# Reading an antibody interface with arsenate reductase, edit by edit

The starting design is an antibody Fv modelled against arsenate reductase from Campylobacterota. All structures and binding effects here are computed predictions, not measurements.

Target sequence: MIKVYGIKNCGSVKKALHFLEEHKIQYEFIDFKKTPPSQEELELWLKTIPLTTLCNHKGTTYKKLGLKDKNLSQEEIKDYLLKEPTLIKRPVISTPNETIVGFDLEKYEKMQW

Starting design: VH: QVQLQESGPGLVKPSETLSLTCTVSGFSDSRRSQHWVRQAPGKGLEWLGVIFSFDITDYNTPFTSRLTISVDTSKNQFSLKLSSVTAADTAVYYCARYERRGLAHWGQGTLVTVSS VL: EIVLTQSPDFQSVTPKEKVTITCRASQSVSKYLHWYQQKPDQSPKLLIKHASTLESGIPSRFSGSGSGTDFTLTINSLEAEDAATYYCQQWLDVQLTFGQGTKLEIK

Co-folded model of the target and the binder:
Amino acid sequence: MIKVYGIKNCGSVKKALHFLEEHKIQYEFIDFKKTPPSQEELELWLKTIPLTTLCNHKGTTYKKLGLKDKNLSQEEIKDYLLKEPTLIKRPVISTPNETIVGFDLEKYEKMQW
Amino acid sequence: QVQLQESGPGLVKPSETLSLTCTVSGFSDSRRSQHWVRQAPGKGLEWLGVIFSFDITDYNTPFTSRLTISVDTSKNQFSLKLSSVTAADTAVYYCARYERRGLAHWGQGTLVTVSS
Amino acid sequence: EIVLTQSPDFQSVTPKEKVTITCRASQSVSKYLHWYQQKPDQSPKLLIKHASTLESGIPSRFSGSGSGTDFTLTINSLEAEDAATYYCQQWLDVQLTFGQGTKLEIK
């Protein structure tokens, strides 16, 4: 089962859902605001996705928490992602073969879904 | 066959809310996207918005402040509400289903006239 | 927003002729371009999906081509029943858009 993690009112999430419908790909949507990722899910994603890629450095949550100026360690960043899932770049799409972050049409077209 | 049927009042007064329902029947999966499209008399097609599975919506930019699309999955019914209407909102309103690459299924359309 | 511009806006055509309608996108839509036919007082009908794939039940005289920004709908032996307005449509970006339409009339 393909899982799409994100926030309902996010442009990149909507683009991803549009692609999935264009290609008849079945998926489950998981709302970060209702169901934050578990530590196990985060660690699974981090096996293939760099932490710097997974963290939304340009988002409002990152700015509100002042994270740019705090010189956080990688473990501290992970703790923030678990506590504040809106820091996580969207969408996170988990497939049987790989995990991807963000909307990238060329990547999506090349993936095995 | 999937069938779509629009229903609702054909006449709405200016400043009020236009409210329509689309009923989907046949071999339908309620998890596919449902769209609303309108066509003013003698004009082209204008996309209003879409609702995806899990109540995720997207609206055409000029309508974001006035438009609400919702679904009752237990009844396969999709609703359109357009607030603060003017004569410019007079149009034939279609519901349509995006299936297998494109808007493959359309309702017959319903004319809504905005007039005093 | 991706703007789709069709050409021509209107064409008077003779039966059995080849008719070509173009659709230009303001930015690339890859192959994700669709064509619709709308006869007077009827709902639009999907003709062609993903630029060139004919929808089931559509006569083989209809065909489509193109990729990126330039797309063509072709009717290879016009029939009287093909008098209609034709629209292209894309939904690559978040905003779904239609072309302005091309009206075909029979001479």

Binder residues carry H: for the heavy chain or L: for the light chain, and target residues have no prefix. Numbering runs sequentially along each chain and follows no antibody scheme.

The Fv straddles the target helix that carries K14 through H23. On one side, CDR-H2 lays H:F52, H:F54 and H:I56 over a patch that includes L17 and F29, while H:D58 forms a salt bridge with K14. In the middle, H:Y98, L:H34 and L:H50 hydrogen bond to E22, and L:W91 rests against H18. On the other side, L:Y32 reaches H23, L105 and E109.

## Trial 1

Up, down or flat: how does W to G at position L:91 affect binding?

Prediction: Up, by a lot. The tryptophan in CDR-L3 leans on H18, whereas glycine hydrogen bonds to it through the backbone. L:V94 also settles against K14 and H18, and H:R101 against E22. Removing the bulky ring probably lets the loop sit closer to the helix. This variant becomes the baseline.

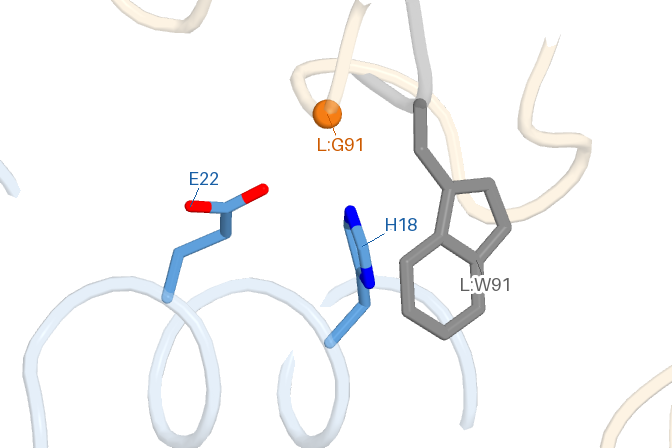
W to G at position L:91 near H18 and E22, with the old side chain in gray, the new in orange and target residues in blue. Dashes in these pictures mark polar contacts in a single prediction; the text follows the consensus of the predictions, so the two can differ.

## Trial 2

Does R to Y at position H:32 reduce binding to the target?

Prediction: No, binding holds. Either residue only grazes E21 from this spot in CDR-H1. Nearby contacts shift, with H:S33 gaining a hydrogen bond to E21 and H:R101 leaving E22, but to little net effect. The edit is not kept.

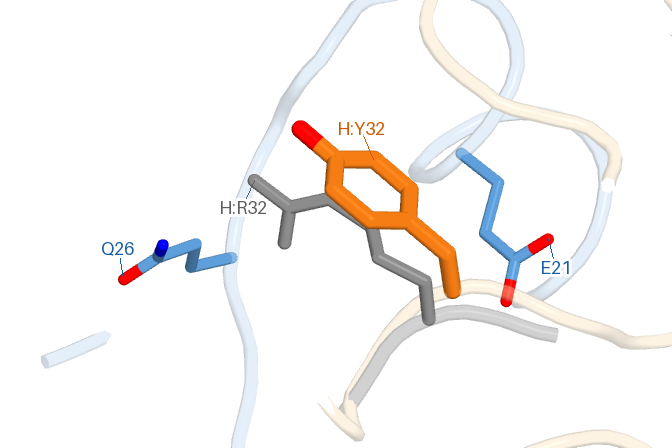
R to Y at position H:32, with target E21 and Q26.

## Trial 3

Do I to W at position H:56 and Y to D at position H:98 make this a better binder?

Prediction: No, a far worse one. The variant cannot be placed reliably on the target. Tryptophan may overfill the isoleucine's space among K8, K14, L17 and F29, while aspartate would put a negative charge where tyrosine hydrogen bonds to the acidic E22. Either could be responsible, and both are dropped.

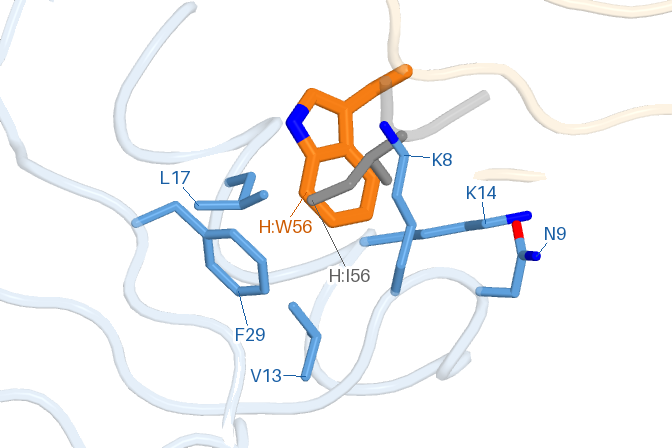
I to W at position H:56, with target K8, N9, V13, K14, L17 and F29.

## Trial 4

Is S to R at position H:33 neutral as far as binding goes?

Prediction: No, it's detrimental. Serine only brushes E21, while arginine lies against it, hydrogen bonds to H18 and forms a salt bridge with E22. These contacts look attractive and do not explain the loss. The baseline keeps its serine.

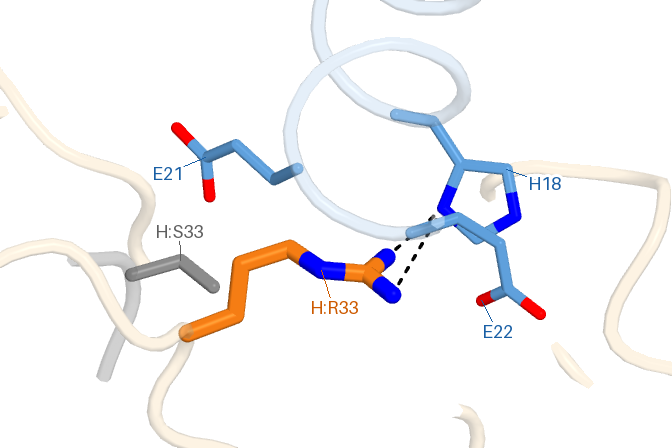
S to R at position H:33, with target H18, E21 and E22.

## Trial 5

Does binding go up, go down or stay flat with R to S at position H:32 and G to R at position L:91?

Prediction: Down. H:S32 makes only glancing contact, as the arginine does. L:R91 trades glycine's backbone bond to H18 for a side-chain bond and forms a salt bridge with E22, which H:R101 lets go. Renewed crowding beside H18 is plausible, though this pair cannot isolate it. The baseline stands.

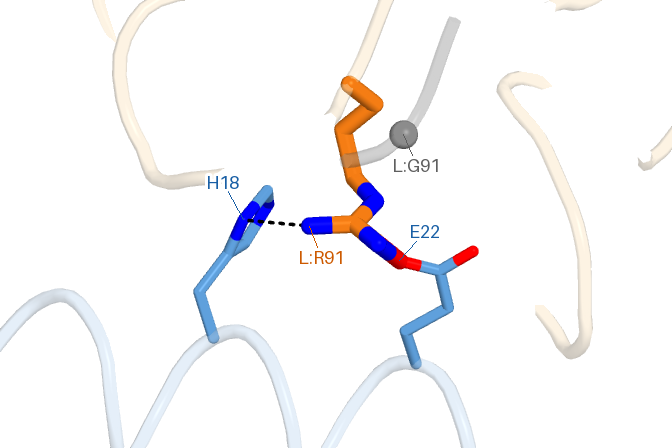
G to R at position L:91, with target H18 and E22.

## Trial 6

Do F to Y at position H:52 and F to G at position H:54 reduce binding?

Prediction: No, binding holds. Tyrosine covers L17, H18 and E21 just as H:F52 does. Glycine gives up the contact of H:F54 with E28 and F29 and its backbone bond to K8. New contacts from H:S33 to E21 and from L:H50 to E22 may compensate. The pair is not carried forward.

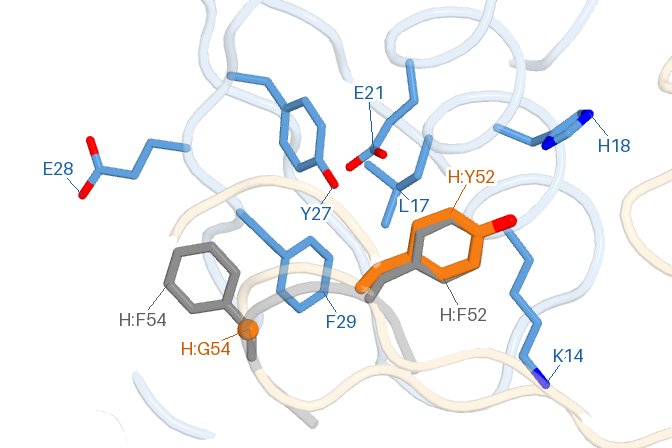
F to Y at position H:52 and F to G at position H:54, with target K14, L17, H18, E21, Y27, E28 and F29.

## Trial 7

Is the binder better with F to D at position H:52 and D to N at position L:93?

Prediction: No, it's much worse. In the baseline, H:F52 covers L17, H18 and E21, and the backbone of L:D93 bonds to H18. The variant has no dependable bound structure to compare. Aspartate seems poorly suited to nonpolar L17 and acidic E21, but the light-chain edit may contribute too. Both are set aside.

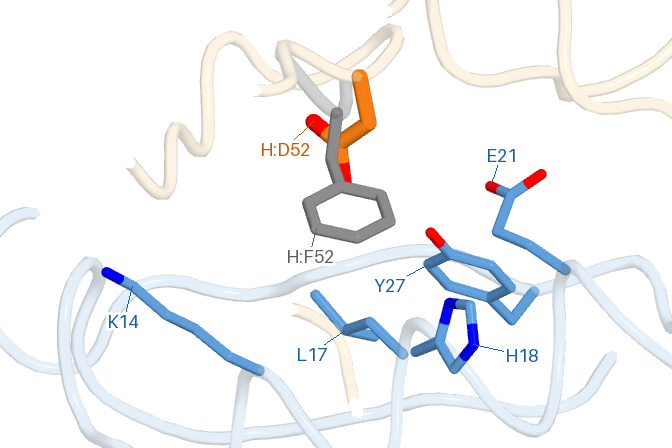
F to D at position H:52, with target K14, L17, H18, E21 and Y27.

## Trial 8

Is F to N at position H:54 a neutral change for binding?

Prediction: No, it's detrimental. Asparagine stays against F29 but loses E28 and the backbone bond to K8. Losing the ring is probably not the whole story, since glycine is tolerated in trial 6. Holding a polar amide against F29 may carry its own cost. The baseline is unchanged.

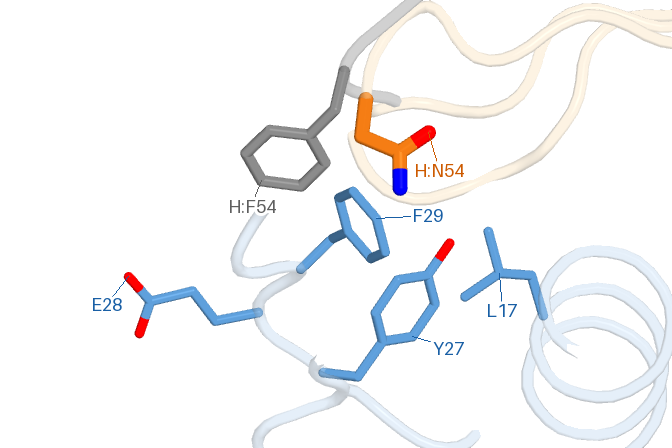
F to N at position H:54, with target L17, Y27, E28 and F29.

## Trial 9

Up, down or flat: what do F to S at position H:52 and H to R at position L:50 do to binding?

Prediction: Down, sharply. Serine leaves L17 and H18 and hardly reaches E21. In CDR-L2, arginine forfeits histidine's hydrogen bond to E22 and merely skims E109. The bond from L:G91 to H18 disappears as well. Both chains lose contact with the helix, so neither edit can take sole blame, and neither is kept.

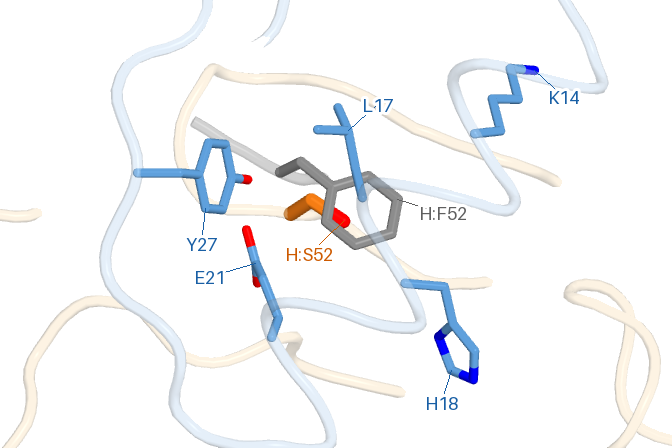
F to S at position H:52, with target K14, L17, H18, E21 and Y27.

## Trial 10

Do I to W at position H:56 and V to L at position L:94 reduce binding?

Prediction: Yes, severely. No trustworthy bound arrangement emerges. Both edits enlarge side chains that already meet the target, H:I56 around L17 and F29, and L:V94 along K14, K15 and H18. Tryptophan is a suspect because trial 3 shares it, but neither trial tests it alone. The baseline stays.

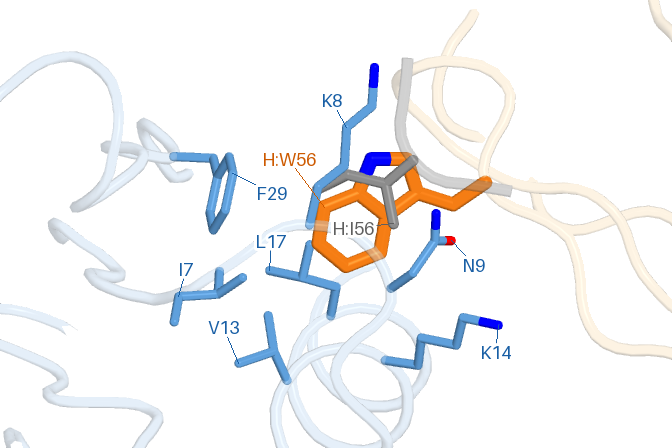
I to W at position H:56, with target I7, K8, N9, V13, K14, L17 and F29.

## Trial 11

Does G to Y at position L:91 make this a better binder?

Prediction: No, a far worse one. Tyrosine retains the backbone bond to H18 and sets its ring against that residue, but L:V94 loses its own contact there. This echoes the starting tryptophan and suggests that an aromatic ring stops the loop from seating well. Glycine remains.

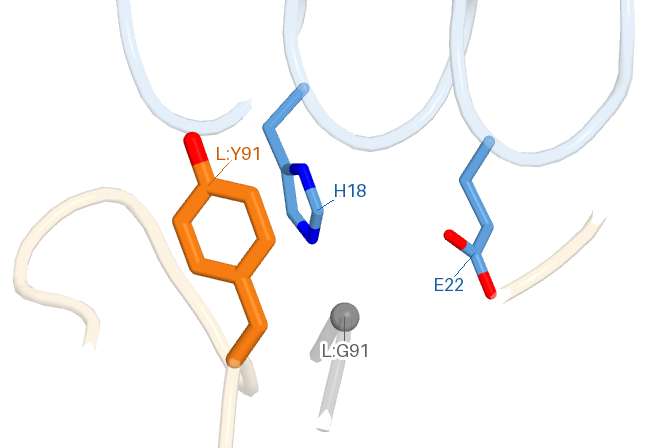
G to Y at position L:91, with target H18 and E22.

## Trial 12

Are F to G at position H:54 and L to I at position L:92 together neutral for binding?

Prediction: No, they're beneficial. Glycine gives up E28, F29 and the backbone bond to K8, while isoleucine meets L105 as leucine does. Elsewhere, H:S33 gains a hydrogen bond to E21 and L:H50 presses against E22, while L:V94 leaves K14 and K15. These exchanges do not clearly explain the gain, and the credit belongs to the pair. Both edits enter the baseline.

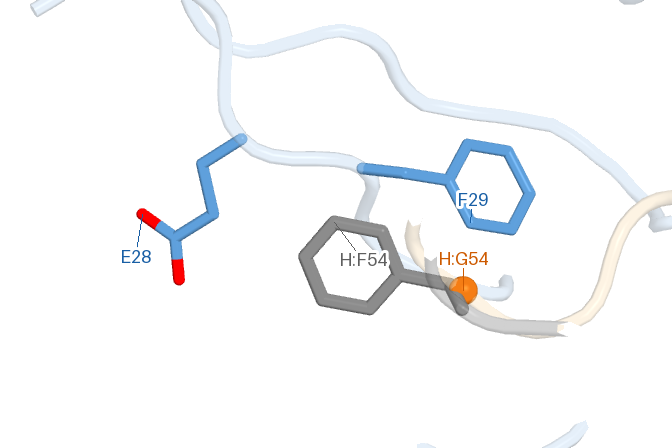
F to G at position H:54, with target E28 and F29.

## Trial 13

Up, down or flat: where does R to I at position H:31 take binding?

Prediction: Flat. Arginine lightly brushes M1, E21 and Y27, and isoleucine makes no lasting contact at all. The arginine apparently contributes little, and a nonpolar replacement finds nothing to hold. The edit is not adopted.

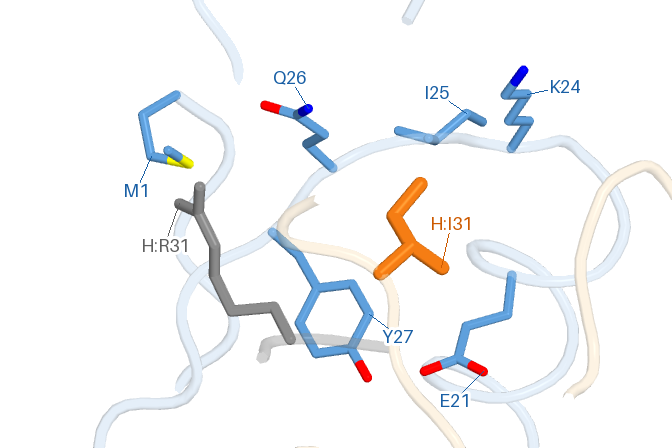
R to I at position H:31, with target M1, E21, K24, I25, Q26 and Y27.

## Trial 14

Do G to R at position L:91 and L to G at position L:96 reduce binding?

Prediction: No, binding holds. Arginine keeps the backbone bond to H18 and adds side-chain bonding and packing there, while position L:96 loses its faint touch on H18. H:Y98 also leaves H18, but L:V94 regains K14 and K15, and H:S53 meets Y27. Trimming the leucine may give arginine room it lacks in trial 5, although those variants differ elsewhere too. The baseline stands.

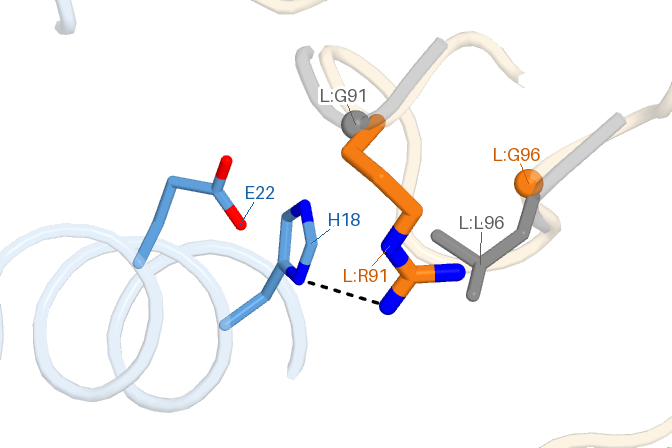
G to R at position L:91 and L to G at position L:96, with target H18 and E22.

## Trial 15

Do R to S at position H:31 and R to Y at position H:32 make this a better binder?

Prediction: Yes, they do. Where the arginines only skim the surface, CDR-H1 now engages a target loop. H:S31 hydrogen bonds to Q26 and the backbone of Y27, and neighboring H:S30 bonds to Q26 too. The backbone of H:Y32 bonds to E21, while H:S33 switches from bonding with E21 to resting against it.

Tyrosine alone is neutral on the earlier baseline of trial 2, which hints that the small, polar serine matters, but it may need its partner. Both edits join the baseline.

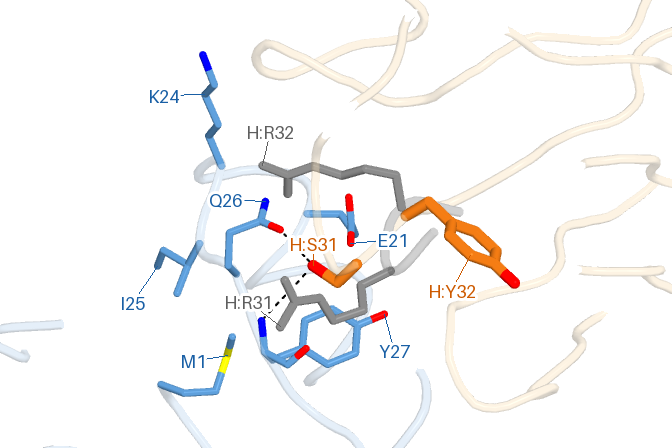
R to S at position H:31 and R to Y at position H:32, with target M1, E21, K24, I25, Q26 and Y27.

## Trial 16

Is K to R at position L:31 neutral as far as binding goes?

Prediction: Yes, neutral. The lysine in CDR-L1 has no stable partner on the target, and arginine only just reaches H23 and E109. Keeping the same charge at the rim seems to change little. Lysine stays.

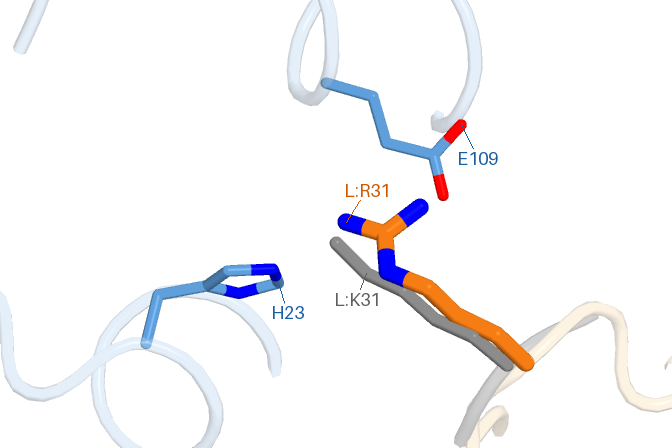
K to R at position L:31, with target H23 and E109.

## Trial 17

Is binding up, down or flat after I to Q at position H:56?

Prediction: Down. Glutamine maintains contact with K8, L17 and F29, loses K14, and adds hydrogen bonds to the backbone of I7 and N9. Those bonds may not repay the cost of moving an amide out of water and against nonpolar residues. The baseline keeps isoleucine.

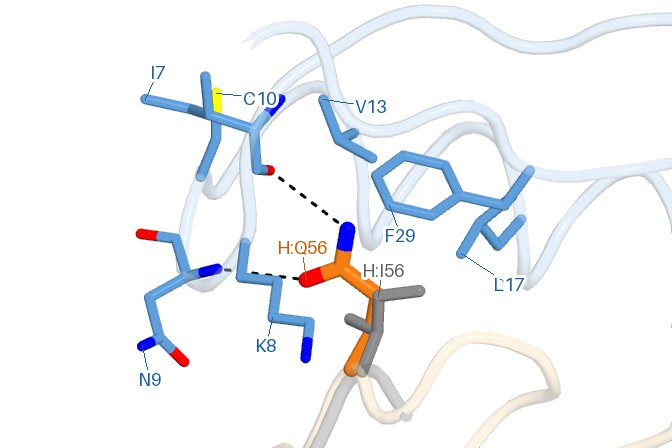
I to Q at position H:56, with target I7, K8, N9, C10, V13, L17 and F29.

## Trial 18

Does I to L at position H:56 reduce binding to the target?

Prediction: No, binding holds. Leucine nestles against K8, L17 and F29. It loses K14, as does the salt bridge from H:D58, while L:V94 picks that lysine up. Since glutamine also loses K14 and fares worse, nonpolar character seems to matter more here than that contact. The edit is not kept.

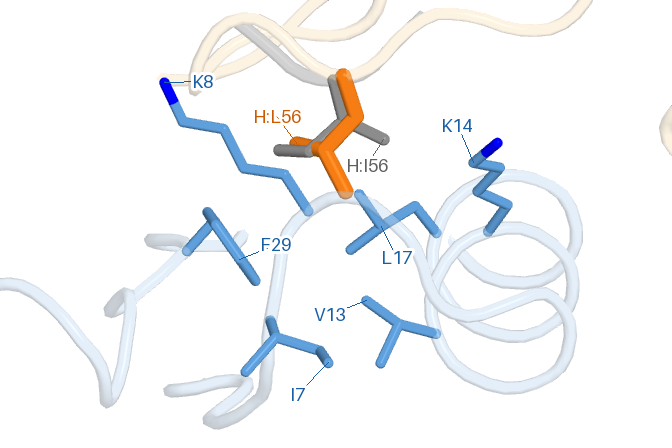
I to L at position H:56, with target I7, K8, V13, K14, L17 and F29.

## The best design

The best design overall comes from trial 15. It carries L:G91 from trial 1, H:G54 and L:I92 from trial 12, and H:S31 and H:Y32. Its interface is modelled with confidence, and it is predicted to bind far better than the start.

Final design: VH: QVQLQESGPGLVKPSETLSLTCTVSGFSDSSYSQHWVRQAPGKGLEWLGVIFSGDITDYNTPFTSRLTISVDTSKNQFSLKLSSVTAADTAVYYCARYERRGLAHWGQGTLVTVSS VL: EIVLTQSPDFQSVTPKEKVTITCRASQSVSKYLHWYQQKPDQSPKLLIKHASTLESGIPSRFSGSGSGTDFTLTINSLEAEDAATYYCQQGIDVQLTFGQGTKLEIK

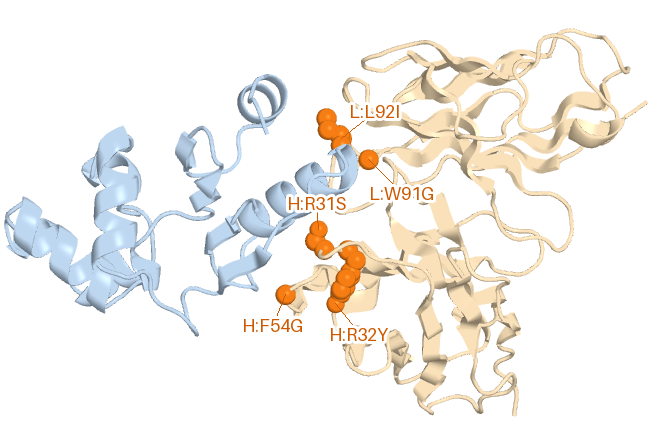
The whole final complex, with the target in pale blue, the binder in pale orange and side chains that differ from the start as orange spheres.

## What this target wants from a binder

The predictions favor a close fit around the helix bearing L17, H18, E21 and E22. The clearest preference is for glycine at L:91, with its backbone bonded to H18. They also favor a medium-sized nonpolar side chain at H:56, isoleucine or leucine, against L17 and F29. Paired edits point to an aromatic ring at H:52, to serine and tyrosine at H:31 and H:32 beside Q26, Y27 and E21, and to glycine at H:54 together with isoleucine at L:92.

The best model also retains hydrogen bonds from H:Y98, L:H34 and L:H50 to E22 and from L:Y32 to H23 and E109, and it pairs acidic H:D55 and H:D58 with K8 and K14. None of these is tested on its own.

The predictions argue against aromatic bulk at L:91, polar amides at H:54 and H:56, and arginine at H:33. With less certainty, because the edits come in pairs, they disfavor tryptophan at H:56, serine or aspartate at H:52, aspartate at H:98 and arginine at L:50. On this surface, an extra salt bridge or hydrogen bond does not ensure better predicted binding, and the side chain's size and polarity appear to matter at least as much.